A Nanobody Against the CRISPR Protein Cas2

A leucine on one helix of the target lies among three hydrophobic side chains of the starting nanobody, with charged and polar residues nearby. The target is the CRISPR-associated endoribonuclease Cas2 from Alphaproteobacteria. The structures and binding effects described here may be plausible, but all are computed and none is measured.

Target sequence: MALFVISYDLHNQRDYPRIWQRLEELGAAKLLESLWLLDINNSTTEVRDHLKSYIDQDDSLAVIELKQGSMWATVRAMPNGINWLKQHLRS

Starting nanobody: QVQLQESGGGLVQAGGSLRLSCAVSGSGIGINFTGWYRQAPGKQREFVASINSGGKIYYRDSVKGRFTISRDNAKNTVYLQMNSLKPEDTAVYYCNAFIIDLLEGGVKTLYWGQGTQVTVSS

Predicted complex (target, then binder):
């Protein structure tokens, strides 16, 4: 099982972007407005290639693998993302 | 072991139809969503259609009205009915599935099939 930070820049404002629904279906946890955390048994490139189908042609996407034991700190982050960090990256 | 097996590809004339199937095999699995992608030679793989466990369906704009995704939950099989085929639909078609291993602590994996060739001649 690998751990990922996923972030994007979306140029078209939507009330419910398509990538939000797919990230929720993958069980990802939203930490910030455009930053999600995911545990999944796939490579970094497989995650990127899957998710790029859910953004527009002019949007940007980054997928970064986290190492076990990575340190973290947040200010006013969303509760589901904080819970994910506590569960997967013990502080 | 989870396996995805595509079938139903082939050679067809423009305007024709094909029905692709993707059978998901494995014990102790939960299937969260399934979908179809395609890749033409020298091109990037692109999304075609998907269906999630709640029945929500999404299509690539260029195939709306021509392609229909469906599934048979009893057979763990997803289908892509392709009508009014055009030469630009020529590609290797891949199914994928997001699968939760219910026997191994809920390990979540995206799986891809090996692909099936669809060739649409003019």
């Amino acid at each position: 099982m690998a751990l990922f930070v996923i972030s994007y820049d979306l140029h078209n404002q939507r009330d419910y972007p398509r990538i939000w629904q797919r990230l929720e279906e993958l069980g990802a946890a939203k930490l910030l407005e455009s930053l999600w955390l995911l545990d999944i048994n796939n490579s970094t490139t497989e995650v990127r290639d899957h998710l790029k189908s859910y953004i527009d042609q002019d949007d940007s996407l980054a997928v970064i693998e986290l190492k076990q034991g990575s340190m973290w700190a947040t200010v006013r982050a969303m509760p589901n993302g904080i819970n994910w960090l506590k569960q997967h990256l013990r502080s | 072991q989870v396996q995805l097996q595509e079938s139903g590809g082939g050679l067809v004339q423009a305007g024709g139809s094909l029905r692709l199937s993707c059978a998901v095999s494995g014990s102790g699995i939960g299937i969260n969503f399934t979908g179809w992608y395609r890749q033409a030679p020298g091109k990037q793989r692109e999304f075609v259609a998907s269906i999630n466990s709640g029945g929500k369906i999404y299509y690539r704009d260029s195939v709306k009205g021509r392609f229909t995704i469906s599934r048979d939950n009893a057979k763990n099989t997803v289908y892509l009915q392709m009508n009014s085929l055009k030469p630009e639909d020529t590609a290797v078609y891949y199914c994928n599935a997001f699968i939760i291993d219910l026997l191994e602590g809920g390990v979540k994996t995206l799986y891809w099939g090996q692909g099936t060739q669809v060739t649409v001649s003019s």

Numbering runs sequentially along each chain and follows no antibody scheme. That leucine is the target's L26, and the nanobody meets it with F33 from CDR1 and with F98 and L110 from CDR3. Each trial is compared with the baseline, the best design so far, and mutations are always in the nanobody.

Trial 1. What happens on changing L to N at position 110, where the leucine rests against the target's L26, I40 and H50 and its backbone hydrogen-bonds to N42? Prediction: The mutation is computed to be strongly unfavorable, and no reliable binding pose emerges. Asparagine is close to leucine in size, so its polar amide is the likely problem on this largely hydrophobic patch.

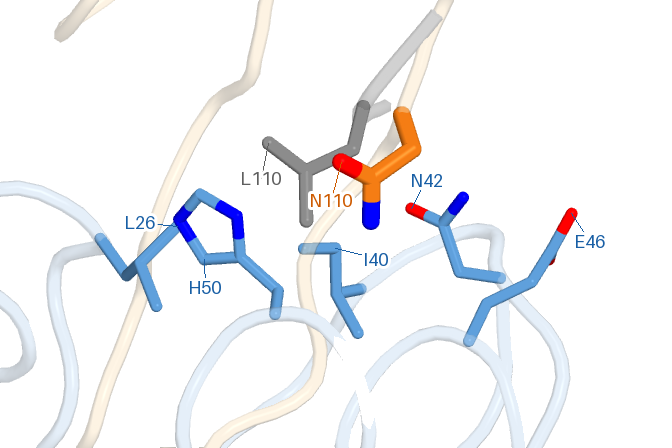
L to N at 110, overlaid on the baseline pose near L26, I40 and H50, with the old side chain gray, the new one orange and target residues blue. Only one of the repeated predictions is pictured each time, with dashes for its possible hydrogen bonds; a bond that most other predictions lack is treated as absent in the text.

Trial 2. The nanobody's T109 touches and hydrogen-bonds to the target's N41, while L110 covers L26, I40 and H50. What of T to F at position 109 with L to S at position 110? Prediction: The modelled interaction gets much weaker, with no dependable pose. The pair removes both a hydrogen-bonding hydroxyl and a hydrophobic side chain, and either loss could be responsible.

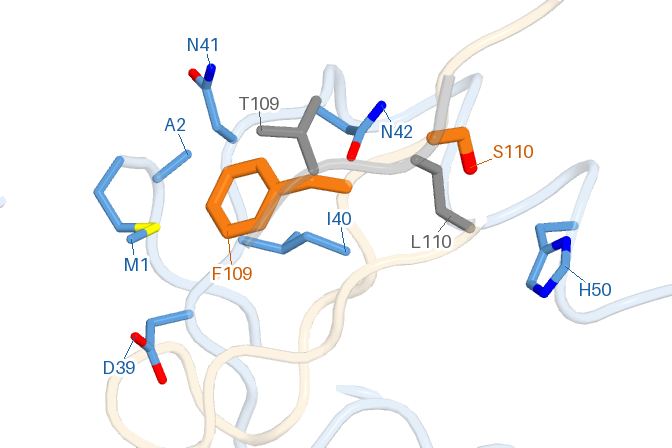
T to F at 109 and L to S at 110, overlaid near the target's I40, N41 and H50.

Trial 3. How does T to V at position 109 fare alone, at the same contact with the target's N41? Prediction: It is predicted to be severely deleterious, leaving the docking uncertain. Valine keeps threonine's shape but has a methyl in place of the hydroxyl, which suggests that the hydrogen bond to N41 is valuable.

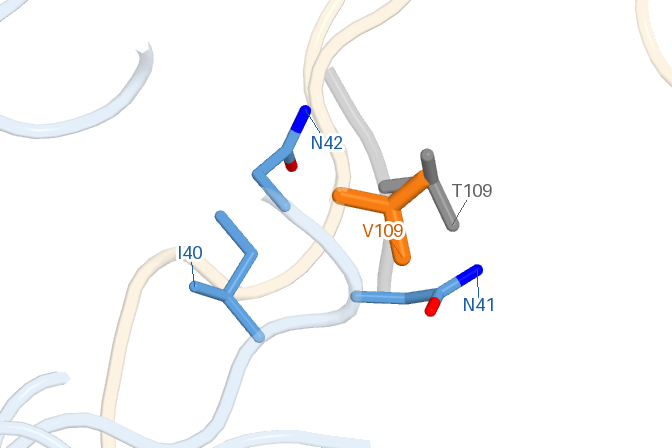
T to V at 109, overlaid near the target's I40, N41 and N42.

Trial 4. In CDR1, N32 only grazes the target's E25, while L110 of CDR3 sits on L26, I40 and H50. What follows from N to Y at position 32 with L to F at position 110? Prediction: The pair is computed to be unfavorable. Y32 finds no lasting partner. F110 keeps I40, H50 and the backbone bond to N42, and also packs against N42, E46 and V47, but it leaves L26. The ring may fit less well than a branched chain, though the tyrosine could share the cost.

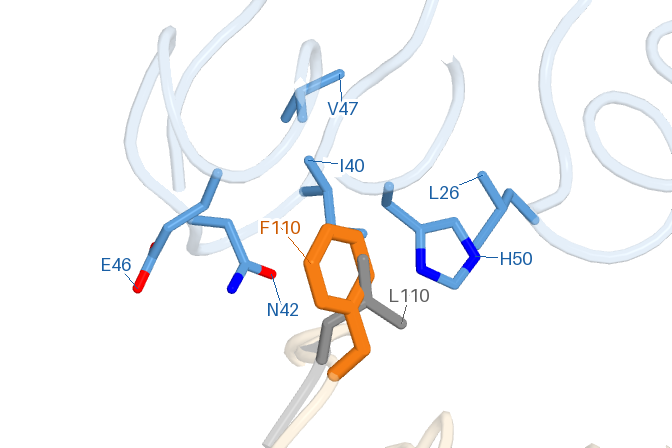
L to F at 110, with the target's L26, I40, E46, V47 and H50.

Trial 5. Consider S to E at position 50, a CDR2 residue that just brushes the target's R22, with T to F at position 109, the partner of N41. Which way does it go? Prediction: The modelled interaction gets weaker. E50 forms a salt bridge with R22 and a hydrogen bond to Y54, but sits near the target's like-charged E25, and the nanobody's F47 loses its packing on Y54. F109 touches N41 without a hydrogen bond. These costs seem to outweigh the new bonds. A pose does survive without the hydroxyl at 109, so that group may not be indispensable in every setting.

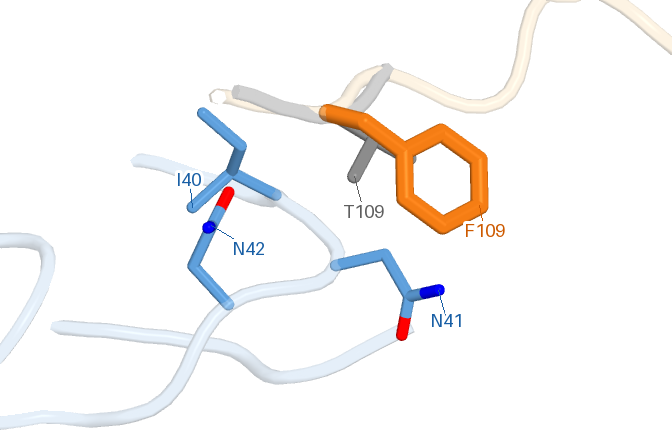
T to F at 109, with the target's I40, N41 and N42.

Trial 6. The nanobody's K108 lies against the target's D39, forms a salt bridge with it and hydrogen-bonds to the backbones of L26, D39 and N41. L110 covers L26, I40 and H50. What about K to R at position 108 with L to I at position 110? Prediction: The pair is predicted to be beneficial, and it becomes the baseline. R108 keeps the salt bridge and hydrogen bonds, though not the packing on D39. I110 keeps leucine's contacts, and the framework's Y37 now touches the target's S53. Arginine's broad charged tip may suit the backbone oxygens, or isoleucine may fit more snugly, but the two effects cannot be separated.

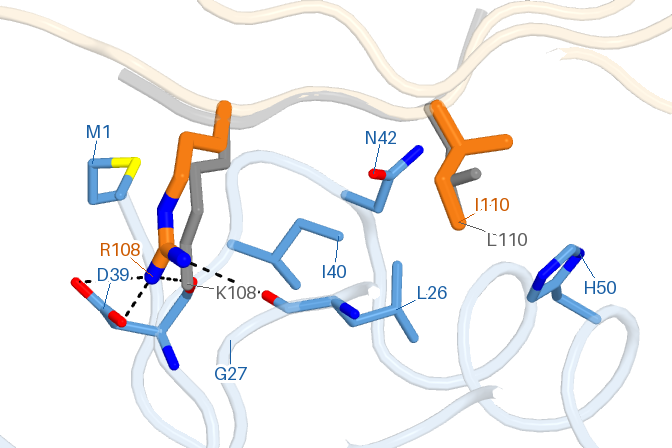
K to R at 108 and L to I at 110, with the target's L26, D39, I40 and H50.

Trial 7. What comes of N to Q at position 32, on the fringe of the target's E25, with I to G at position 110, over L26, I40 and H50? Prediction: The modelled interaction weakens sharply, and the nanobody has no convincing placement. Glycine leaves no side chain to cover the patch and loosens the backbone, making it the likelier cause.

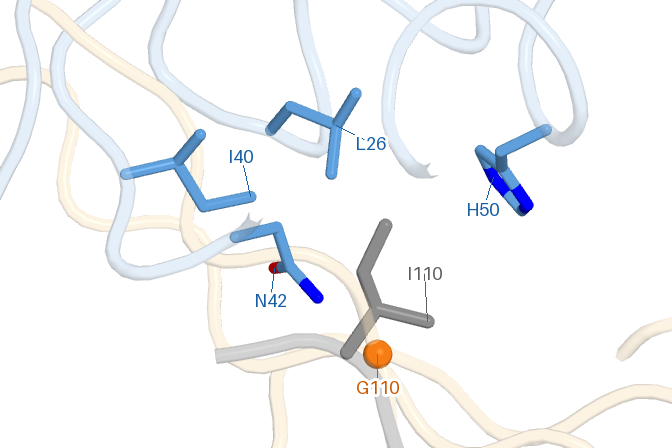
I to G at 110, overlaid near the target's L26, I40 and H50.

Trial 8. In the baseline, Y58 of CDR2 leans on the target's Q21 and hydrogen-bonds to it, and I110 covers L26, I40 and H50. How do Y to K at position 58 and I to S at position 110 fare? Prediction: They are computed to be highly unfavorable, with no settled pose. Serine is probably too small and polar for the patch, and lysine may bring its positive charge close to the target's R18.

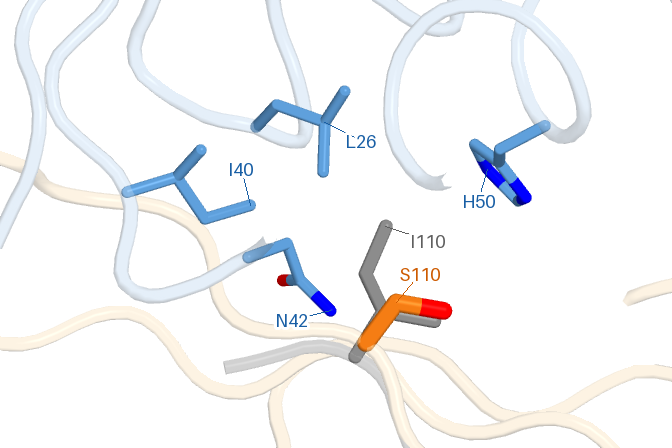
I to S at 110, overlaid near the target's L26, I40 and H50.

Trial 9. In CDR3, F98 packs against the target's L26 and I40, and V107 against M1 and N41. What is the effect of F to I at position 98 with V to E at position 107? Prediction: A large deleterious effect is predicted, and the pose is in doubt. Isoleucine may lack the ring's reach, while glutamate puts a charge on a packing contact, perhaps too near the target's D39.

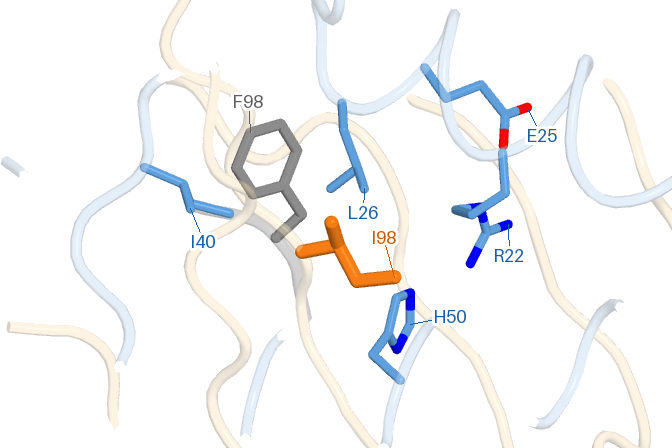
F to I at 98, overlaid near the target's L26, I40 and H50.

Trial 10. Now take Y to H at position 58, which meets the target's Q21, with V to K at position 107, which meets M1 and N41. What should we expect? Prediction: The modelled interaction becomes far weaker, with no trustworthy arrangement. Both tested charges at 107 accompany a steep decline, hinting that a compact nonpolar residue belongs there, although neither is tested alone.

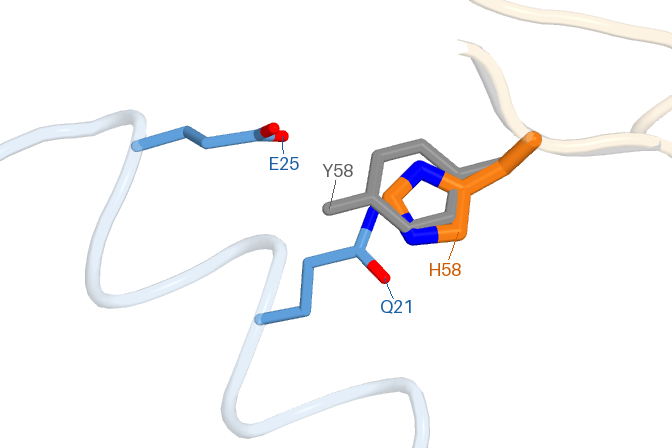
Y to H at 58, overlaid near the target's Q21 and E25.

Trial 11. N52 of CDR2 makes only glancing contact with the target's E25 in this baseline, and R108 binds D39 and nearby backbone. What about N to H at position 52 with R to V at position 108? Prediction: This is computed to be very unfavorable, and the docking is unresolved. Valine can supply neither a salt bridge nor side-chain hydrogen bonds, a plausible explanation, though histidine may contribute.

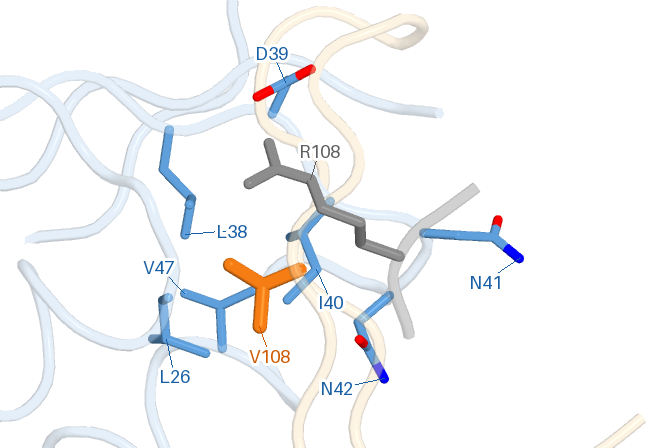
R to V at 108, overlaid near the target's L26, D39 and N41.

Trial 12. How do T to S at position 109, beside the target's N41, and I to R at position 110, over L26, I40 and H50, work out? Prediction: The combination is predicted to be strongly deleterious, with no firm pose. Serine retains a hydroxyl, so suspicion falls mainly on the long, charged arginine at a hydrophobic patch.

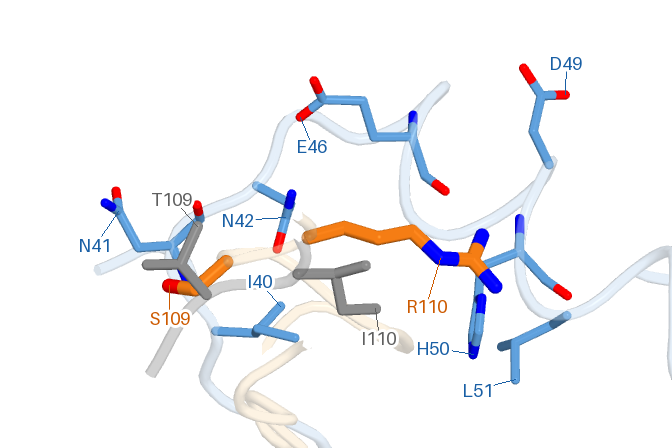
T to S at 109 and I to R at 110, overlaid near the target's I40, N41 and H50.

Trial 13. What does Y to E at position 58 do, where the tyrosine packs against and hydrogen-bonds to the target's Q21? Prediction: The modelled interaction gets stronger, and this design becomes the baseline. E58 forms a salt bridge with the target's R18, while the nanobody's K56 takes over both contacts with Q21. The framework's Y37 loses some packing on Y54. The benefit probably comes from adding a charge pair while Q21 stays engaged.

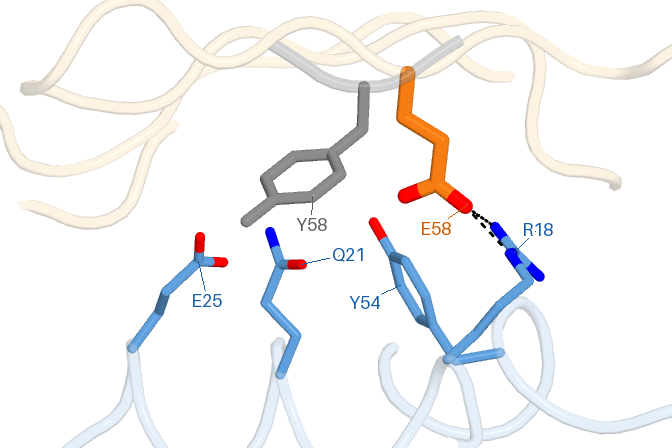
Y to E at 58, with the target's R18, Q21, E25 and Y54.

Trial 14. E58 pairs with the target's R18, and R108 binds D39 and nearby backbone while also touching M1. What follows from E to Q at position 58 with R to N at position 108? Prediction: The pair is computed to be markedly unfavorable. Q58 merely rests against Q21, and N108 keeps only its backbone bond to N41. Both salt bridges vanish, suggesting that neutral amides cannot replace charge at one or both sites.

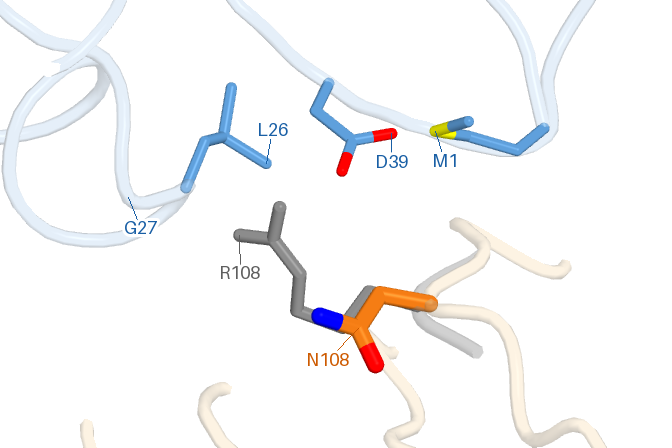
R to N at 108, with the target's M1, L26, G27 and D39.

Trial 15. What about N to W at position 32, at the edge of the target's E25, with K to H at position 56, which packs against and hydrogen-bonds to Q21? Prediction: The modelled interaction is much weaker, and no clear pose is found. Histidine may fall short of Q21, or tryptophan may crowd the rim of the interface.

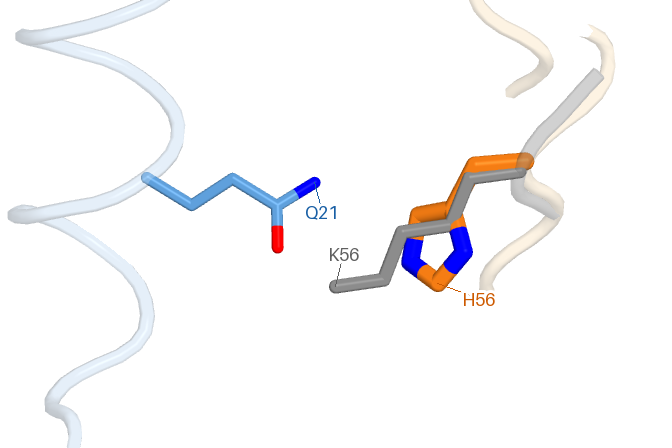
K to H at 56, overlaid near the target's Q21.

Trial 16. F33 of CDR1 spans the target's R22, E25, L26 and H50, and I110 shares L26 and H50 while also touching I40. How do F to L at position 33 and I to Y at position 110 fare? Prediction: They are predicted to be heavily deleterious, with no credible docking. Leucine may cover too little of the helix surface, and tyrosine may be too bulky or polar at 110.

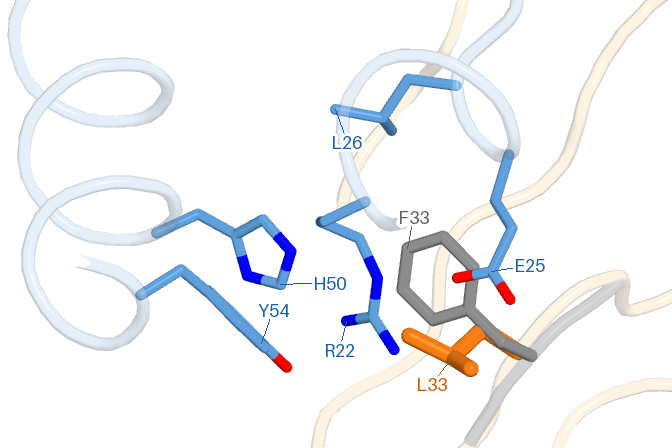
F to L at 33, overlaid near the target's R22, E25, L26 and H50.

Trial 17. N32 scarcely reaches the target's E25, and I100 of CDR3 has no consistent contact with the target. What comes of N to G at position 32 with I to T at position 100? Prediction: The pair is computed to be favorable and becomes the baseline. Neither new residue holds a steady contact, and the nanobody's Y37 no longer touches S53, so the contacts do not explain the gain. An effect on loop shape is possible.

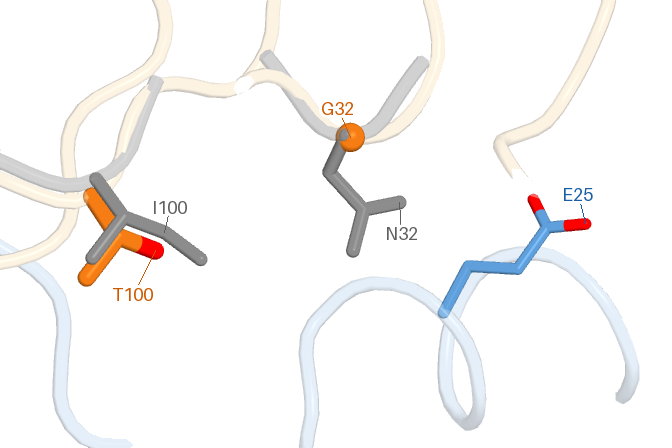
N to G at 32 and I to T at 100, with the target's E25.

Trial 18. What happens with F to Y at position 98, against the target's L26 and I40, and R to E at position 108, the partner of D39 and nearby backbone? Prediction: The modelled interaction weakens greatly, leaving no reliable pose. Glutamate would probably repel D39 and cannot donate side-chain hydrogen bonds to backbone oxygens. Tyrosine's hydroxyl may also sit poorly among nonpolar neighbors.

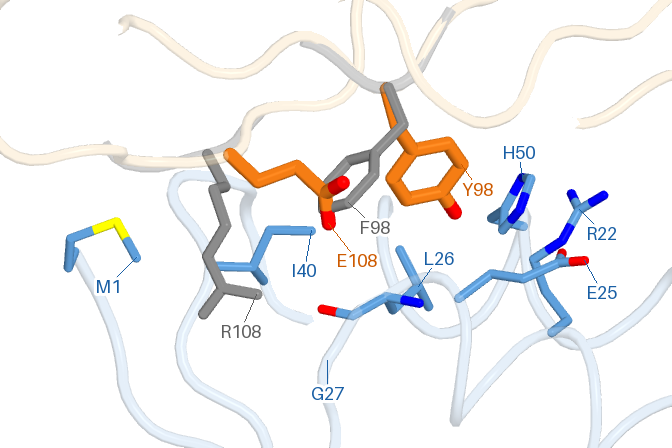
F to Y at 98 and R to E at 108, overlaid near the target's L26, G27 and I40.

The best design overall comes from trial 17 and carries the mutations of trials 6, 13 and 17: G32, E58, T100, R108 and I110. Its predicted interaction is far stronger than that of the starting nanobody, and its interface is modelled with confidence.

Final nanobody: QVQLQESGGGLVQAGGSLRLSCAVSGSGIGIGFTGWYRQAPGKQREFVASINSGGKIEYRDSVKGRFTISRDNAKNTVYLQMNSLKPEDTAVYYCNAFITDLLEGGVRTIYWGQGTQVTVSS

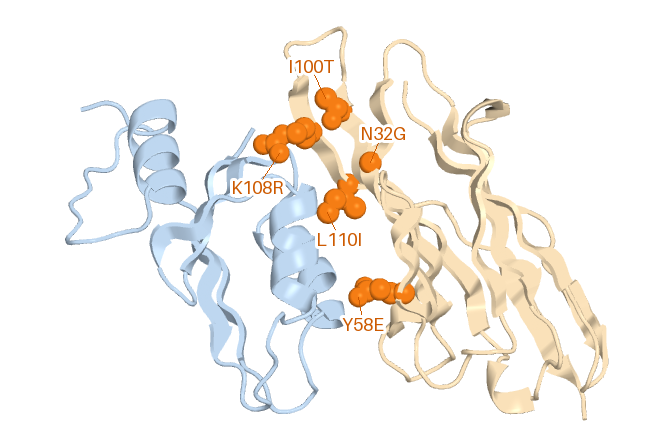
The final complex, with the target pale blue, the nanobody pale orange and side chains that differ from the start as orange spheres.

What does this target want from a binder? The predictions favor hydrophobic cover over its L26, I40 and H50, supplied by a branched aliphatic residue at nanobody position 110 and phenylalanines at 33 and 98. Around that core they favor a long positive side chain at 108 for D39 and nearby backbone, threonine at 109 for N41, and valine at 107 for M1 and N41. In CDR2 they favor glutamate at 58 for R18, with K56 meeting Q21. The final model also has hydrogen bonds from the nanobody's N52 to E25, N96 to H50, Y37 to Y54 and Q44 to K52, and its F47 packs against Y54.

The predictions disfavor small, polar, charged or aromatic residues at 110, valine at 109, loss of positive charge at 108, charge at 107 and bulk at 32. Apart from asparagine at 110 and valine at 109, these warnings rest on paired mutations and are correspondingly less certain.